Side-chain replacements in a minibinder against a Clostridium protein

The target was a carbonic anhydrase/acetyltransferase isoleucine patch superfamily-like protein from Clostridium, or possibly one domain of it.

Target sequence: MIKGSEFKMKKIDKSCFIAKNVELIGEINIGYNTSIWDGVTIMSNTDTTIIGYNSNIQNDTIIYNDFGSPTIVGNDVTIGNNCAIHSCKINDNVLVEGNAVIKQGAEIGENTIVCAGSVIEKDNKIPSGVLCKGNPAKIVRKLTDKEIKSIKIVADHYIALADIYK

Starting design, an 81-residue minibinder: MKKEEILKYVDEIFLVIVRAEINGIDDDSIKKVKDIVKDFDPDDINDLRRFFKIIYAKAFDPEDKKDFKELLEKLLELVQK

Predicted complex (target, then binder):
């Protein structure tokens, strides 16, 4: 029995790595090779959280939702340390750097980097392929192909790192 | 040093290497790695290299593996005194 947490209805692929200090509450679906690291809390008692495959949720990040407003995290997504992820959609191959806040209703387009400490405002739609930064976050520029490739490389790194911990 | 401690530093150094692959090695990269490894003994450095070798062999294609290995060794060379 996981200390301090309760699993209600969860569909977590057996290939996933879930650190021992993780708290998972409510309806949560997690795809294969995804890793959830120490101190993460996912609170889905009011709606569903869906996390795709090959993704990683790093230390102390909090994911939560409001009634009627699910949280959807795509494939090959990295969410850095100490982020707050709230009833939003994060598309595939996105890197959310540490200490970022993504507010309710926000949508992050694929192949995008959200810089450390950024705040994505409620209902803001960030296009694909950009670097955004700030509080409130603004689009700074388009990403290069090398930067887009690096997002996948970071996601792959966490798959390999998780296998060492298993 | 315990496995879990070394692996946290592997993670931190990996992110420095990704940035260096994109932008080249800069003073900030050197400082970050130096701060991480300043209290490492030779066995800690060897363990660090071993974990990177395991991760690279498992996760990356040959071209990326070569680039990341070269960047790691260059950073370690620049910070070792």
């Amino acid at each position: 029995m996981i200390k301090g947490s309760e699993f209600k209805m969860k569909k977590i692929d057996k290939s996933c790595f879930i650190a021992k200090n993780v708290e998972l509450i409510g309806e949560i679906n997690i795809g294969y090779n995804t890793s959830i690291w120490d101190g993460v809390t996912i609170m889905s008692n009011t709606d569903t959280t869906i996390i795709g495959y090959n993704s990683n949720i790093q230390n102390d990040t909090i994911i939560y939702n409001d009634f009627g407003s699910p949280t959807i995290v795509g494939n090959d997504v990295t969410i850095g340390n100490n982020c707050a992820i709230h009833s939003c959609k994060i598309n595939d191959n996105v890197l959310v750097e540490g200490n970022a806040v993504i507010k309710q209703g926000a949508e992050i387009g694929e192949n995008t980097i959200v810089c450390a400490g950024s705040v994505i405002e409620k209902d803001n739609k960030i296009p694909s392929g950009v670097l955004c930064k700030g509080n409130p976050a603004k689009i700074v520029r388009k990403l290069t192909d090398k930067e887009i490739k690096s997002i996948k490389i970071v996601a792959d790194h966490y798959i390999a790192l998780a296998d060492i911990y298993k | 040093m315990k496995k879990e401690e070394i692996l946290k530093y592997v993670d931190e150094i990996f992110l420095v290497i990704v940035r260096a692959e994109i932008n080249g090695i800069d003073d900030d990269s050197i400082k970050k790695v130096k701060d991480i490894v300043k209290d490492f003994d030779p066995d800690d450095i060897n363990d660090l290299r071993r974990f990177f070798k395991i991760i690279y062999a498992k996760a990356f294609d040959p071209e990326d593996k070569k680039d990341f290995k070269e960047l790691l060794e260059k950073l370690l060379e620049l910070v070792q005194k």

Every structure and binding outcome described here came from computation, not experiment.

The starting design lay against a helical stretch of the target, from K146 to Y165. The binder's first helix ran along it, with L7, F14, L15 and V18 covering largely hydrophobic surface and D11 hydrogen-bonding to target H157 and Y158. From the third helix, F51, I54 and I55 gathered around target I164, while F60 in a loop and F68 in the fourth helix met target I153. Salt bridges joined binder K58 to target D163 and binder D64 to target K149.

Step 1. The binder replacement D64G removed the fourth-helix aspartate that paired with target K149. It was predicted to make a far looser binder than the starting design and was dropped. The variant could not be placed reliably on the target. Losing the charge pair may have mattered, as may glycine's tendency to destabilize helices.

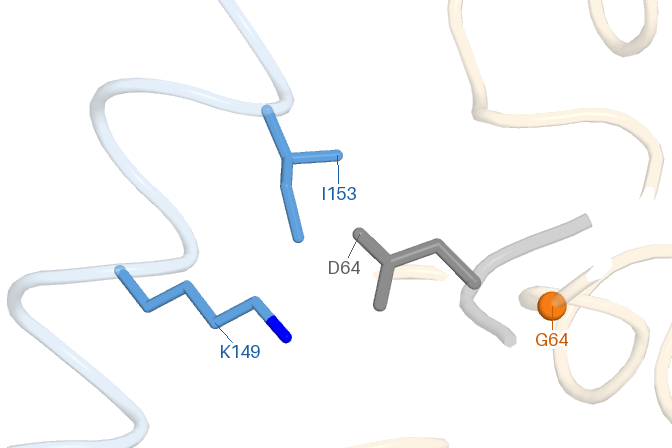
D64G is laid onto the earlier design's pose near target K149 and I153, with the old side chain in gray, the new residue in orange and target residues in blue. Here and below, any dashes link polar atoms that lie close in one sampled model; some don't hold up in repeat predictions, and the text doesn't count them.

Step 2. F14H changed the first-helix phenylalanine that rested against target I153, V154 and H157. When it was applied, computed binding went down sharply, so F14 stayed. No dependable bound arrangement emerged. Histidine is smaller and more polar, and probably made a poor cover for this mostly nonpolar patch.

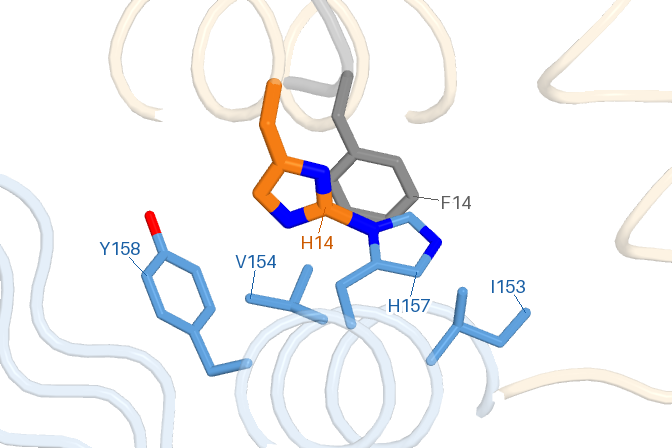
F14H is shown with target I153, V154, H157 and Y158.

Step 3. F14K put lysine in place of the same ring over target I153, V154 and H157. This greatly weakened predicted affinity and was also discarded. Again the binder's position was uncertain. A flexible, charged side chain likely suited the patch badly, since shielding a charge from water is costly.

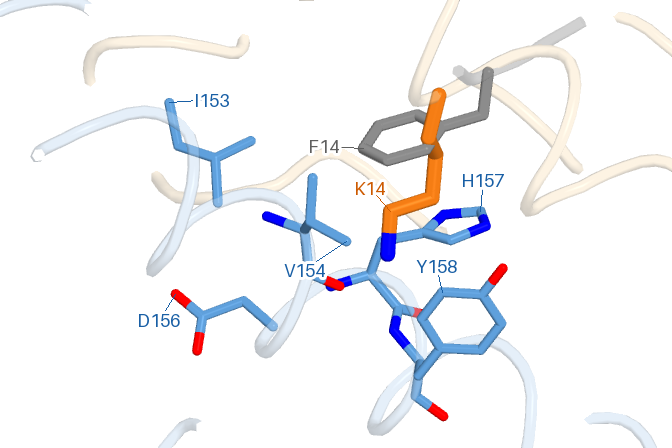
F14K is laid onto the earlier design's pose beside target I153, V154, D156, H157 and Y158.

Step 4. L15Q replaced a first-helix leucine that touched target V154. The variant was predicted to bind about as tightly as the starting design and was not kept. Glutamine gave up that contact and hydrogen-bonded to target Y158, so the gain and loss may have roughly cancelled.

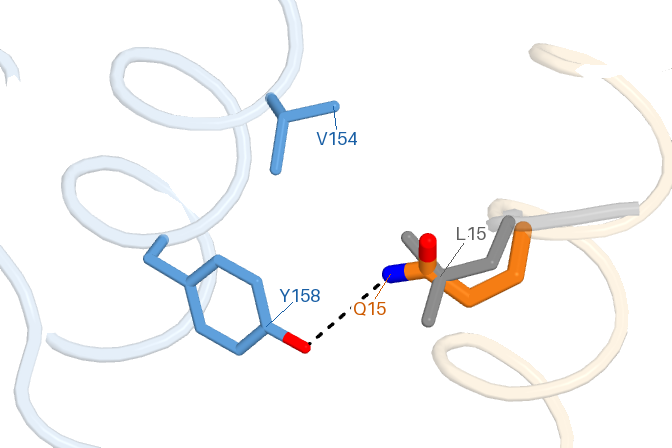
L15Q is shown with target V154 and Y158.

Step 5. E21I changed a first-helix glutamate that lay against target K146 and made a backbone hydrogen bond with it. With E21I, modelled binding held steady, and E21 stayed. Isoleucine only grazed K146, and binder L7, I22 and K58 lost packing against target L161, K146 and D163, respectively. These contacts apparently contributed little.

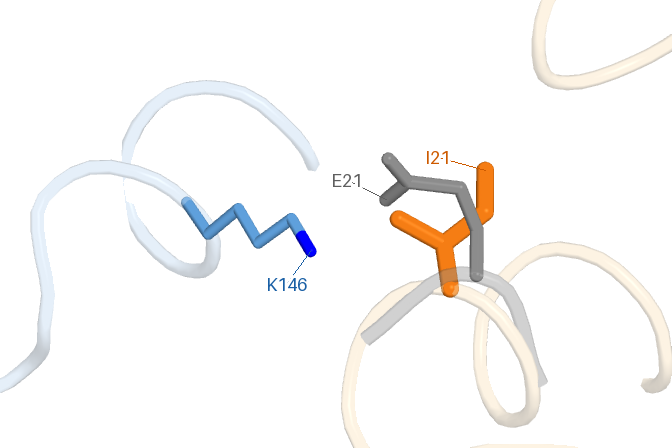
E21I is shown beside target K146.

Step 6. F60L exchanged the loop phenylalanine on target I153 for leucine. In this variant, predicted binding was stronger than in the starting design, and it became the best design so far. Leucine still met I153, although binder F14 lost contact with target V154, and binder I22 with target K146. The contacts alone did not explain the gain; perhaps the smaller side chain fitted more easily between loop and target.

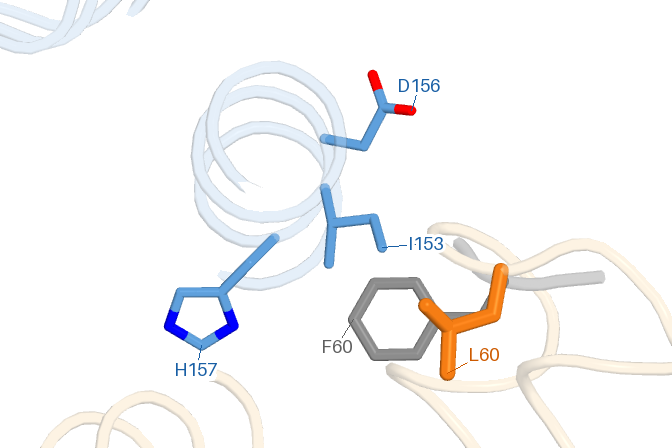
F60L is shown with target I153, D156 and H157.

Step 7. K58Q, made with L60 in place, neutralized a third-helix lysine that touched target A160 and paired with target D163. It was predicted to give a looser binder than the best design so far, so K58 remained. Glutamine preserved the A160 contact but could not form the salt bridge, suggesting that the positive charge was useful.

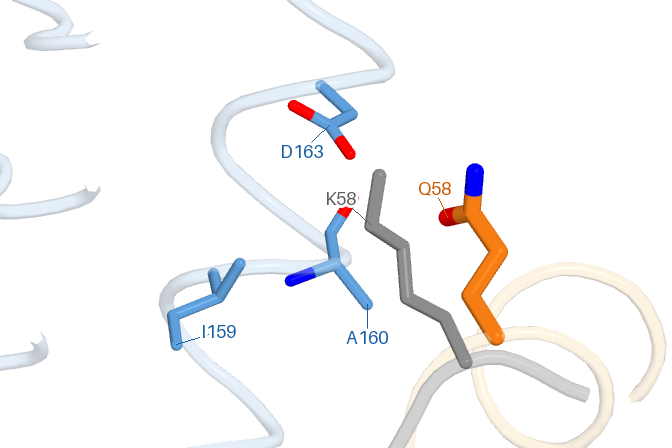
K58Q is shown with target I159, A160 and D163.

Step 8. F51Y added a hydroxyl to the third-helix ring that leaned on target I164. Once it was applied, computed binding went up greatly, and F60L+F51Y became the best design so far. Tyrosine stayed against I164, and binder K3 gained packing on that same residue. No hydrogen bond from the hydroxyl to the target appeared, so better seating around I164 was only a tentative explanation.

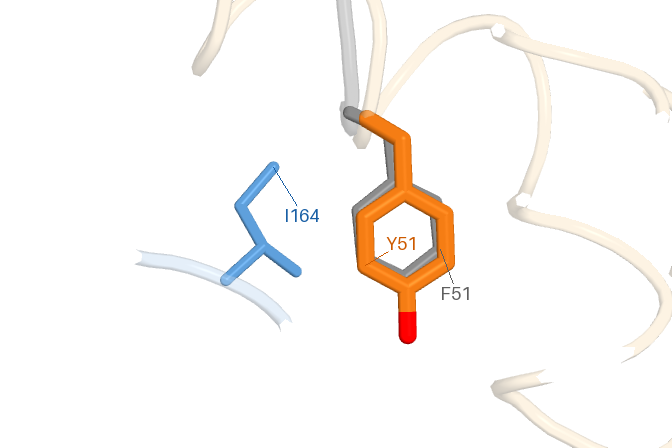
F51Y is shown beside target I164.

Step 9. L60F restored the original phenylalanine where leucine touched target I153, this time alongside Y51. Predicted affinity weakened greatly, and L60 was retained. The ring still reached I153, and binder F14 and K58 regained packing on target V154 and D163, respectively. However, binder D61 lost a salt bridge that it had by then formed with target K149. As in step 6, the bulkier ring may have suited the loop less well, despite the added contacts elsewhere.

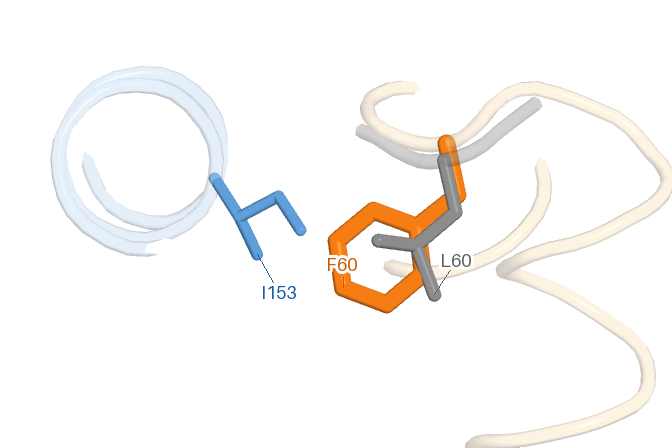
L60F is shown beside target I153.

Step 10. K74I replaced a fourth-helix lysine that had no lasting contact with the target. The variant was expected to bind much like the best design so far and was set aside. Isoleucine did not engage the target either, consistent with a position outside the interface.

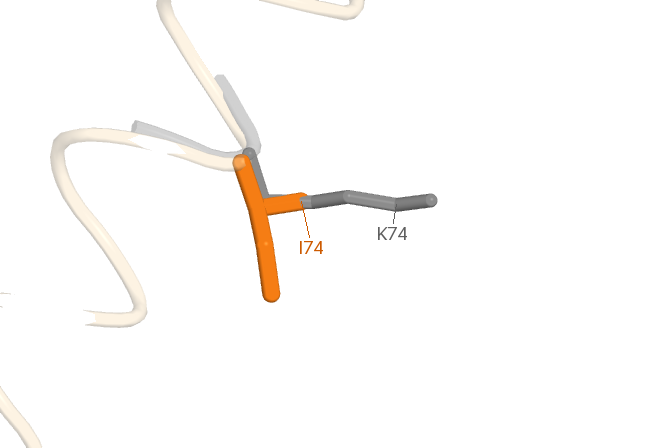
K74I is shown, with no target residue near enough to draw.

Step 11. E12A shortened a first-helix glutamate that had no regular partner on the target. With alanine there, predicted binding was essentially unchanged, and E12 stayed. Alanine also found no partner, so the interface probably had little use for this side chain.

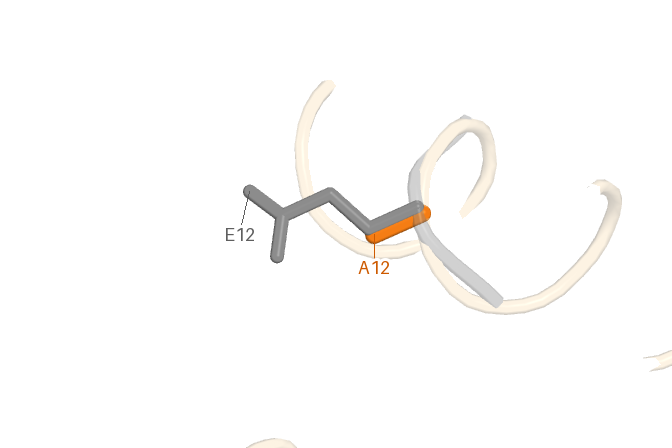
E12A is shown, with no target residue within drawing distance.

Step 12. K3R changed the first-helix lysine that lay against target I164 and hydrogen-bonded to its backbone. In this variant, modelled binding was about as strong as in the best design so far, which kept K3. Arginine reproduced both interactions, suggesting that either long, positive side chain could serve.

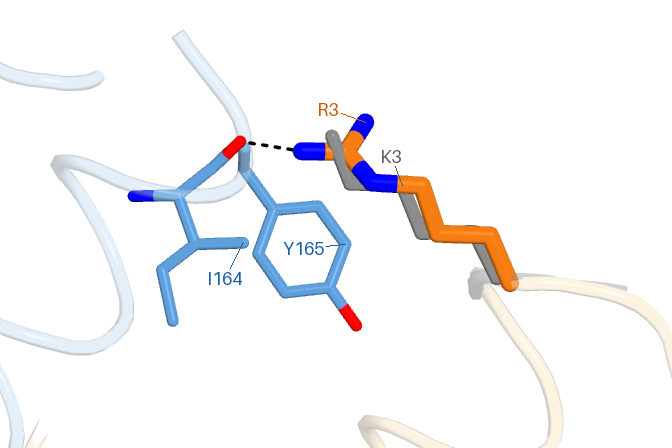
K3R is shown with target I164 and Y165.

Step 13. L60Y put tyrosine in place of the loop leucine on target I153. It was predicted to make a far looser binder and was dropped. Tyrosine left I153 and merely brushed target D156. Binder L15 and A59 lost their respective contacts with target V154 and D156, while binder F14 and I55 gained contacts with target V154 and H157. Together with the phenylalanine results, this suggested that an aromatic ring here disturbed how the binder sat.

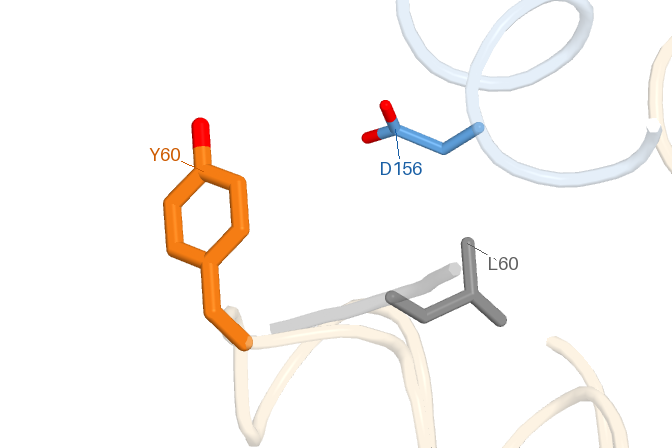
L60Y is shown near target D156, with the old binder laid onto the new pose.

Step 14. F14Y added a hydroxyl to the first-helix ring that now touched target I153 and H157. When it was applied, computed binding stayed about flat, so F14 remained. Tyrosine held on to H157 but not I153, and the bridge from binder D61 to target K149 disappeared, making that bridge a doubtful explanation for step 9. Unlike histidine and lysine, which were tried on the starting design, tyrosine preserved a large, mostly nonpolar ring, which may have been enough.

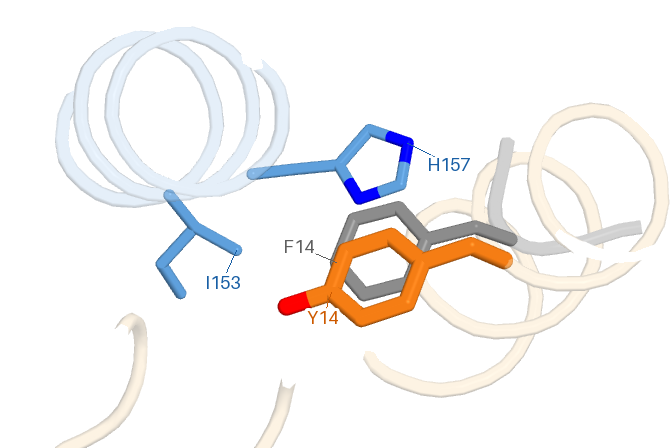
F14Y is shown with target I153 and H157.

Step 15. Y51L exchanged the third-helix tyrosine on target I164 for leucine. It sharply weakened predicted affinity, and Y51 was retained. Leucine made no persistent target contact, binder K3 lost both its packing and its hydrogen bond with I164, and binder L7 came away from target L161. Binder I55 did gain contact with target H157. Leucine probably lacked the reach of an aromatic ring, loosening this end of the interface.

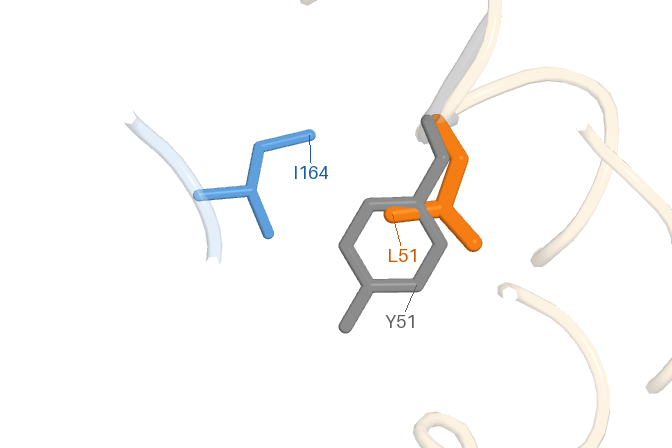
Y51L is shown beside target I164.

The best design overall was F51Y+F60L, which had a confidently modelled interface and was predicted to bind far better than the starting design.

Final sequence: MKKEEILKYVDEIFLVIVRAEINGIDDDSIKKVKDIVKDFDPDDINDLRRYFKIIYAKALDPEDKKDFKELLEKLLELVQK

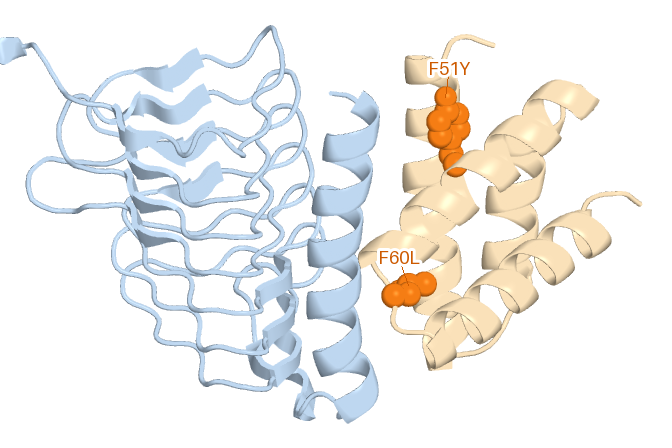
The whole final complex is shown with the target in pale blue, the binder in pale orange and the side chains from F51Y+F60L as orange spheres.

The predictions favored a binder that covered the target helix's hydrophobic face and paired with the charges beside it. Around target I164, they preferred tyrosine at binder position 51 to phenylalanine or leucine, with I54, I55 and L7 nearby and lysine or arginine at position 3. At target I153, they preferred leucine at binder position 60 to either aromatic residue tried. Near target H157, they favored phenylalanine or tyrosine at binder position 14. They also favored keeping binder K58 opposite target D163 and binder D64 opposite target K149. Binder D11 retained its hydrogen bonds, but, like L7, I54 and I55, it was never varied.

The replacements tried at binder positions 12, 15, 21 and 74 made little predicted difference. The choices to avoid, according to the predictions, were histidine or lysine at 14, leucine at 51, phenylalanine or tyrosine at 60, glycine at 64 and, less severely, glutamine at 58.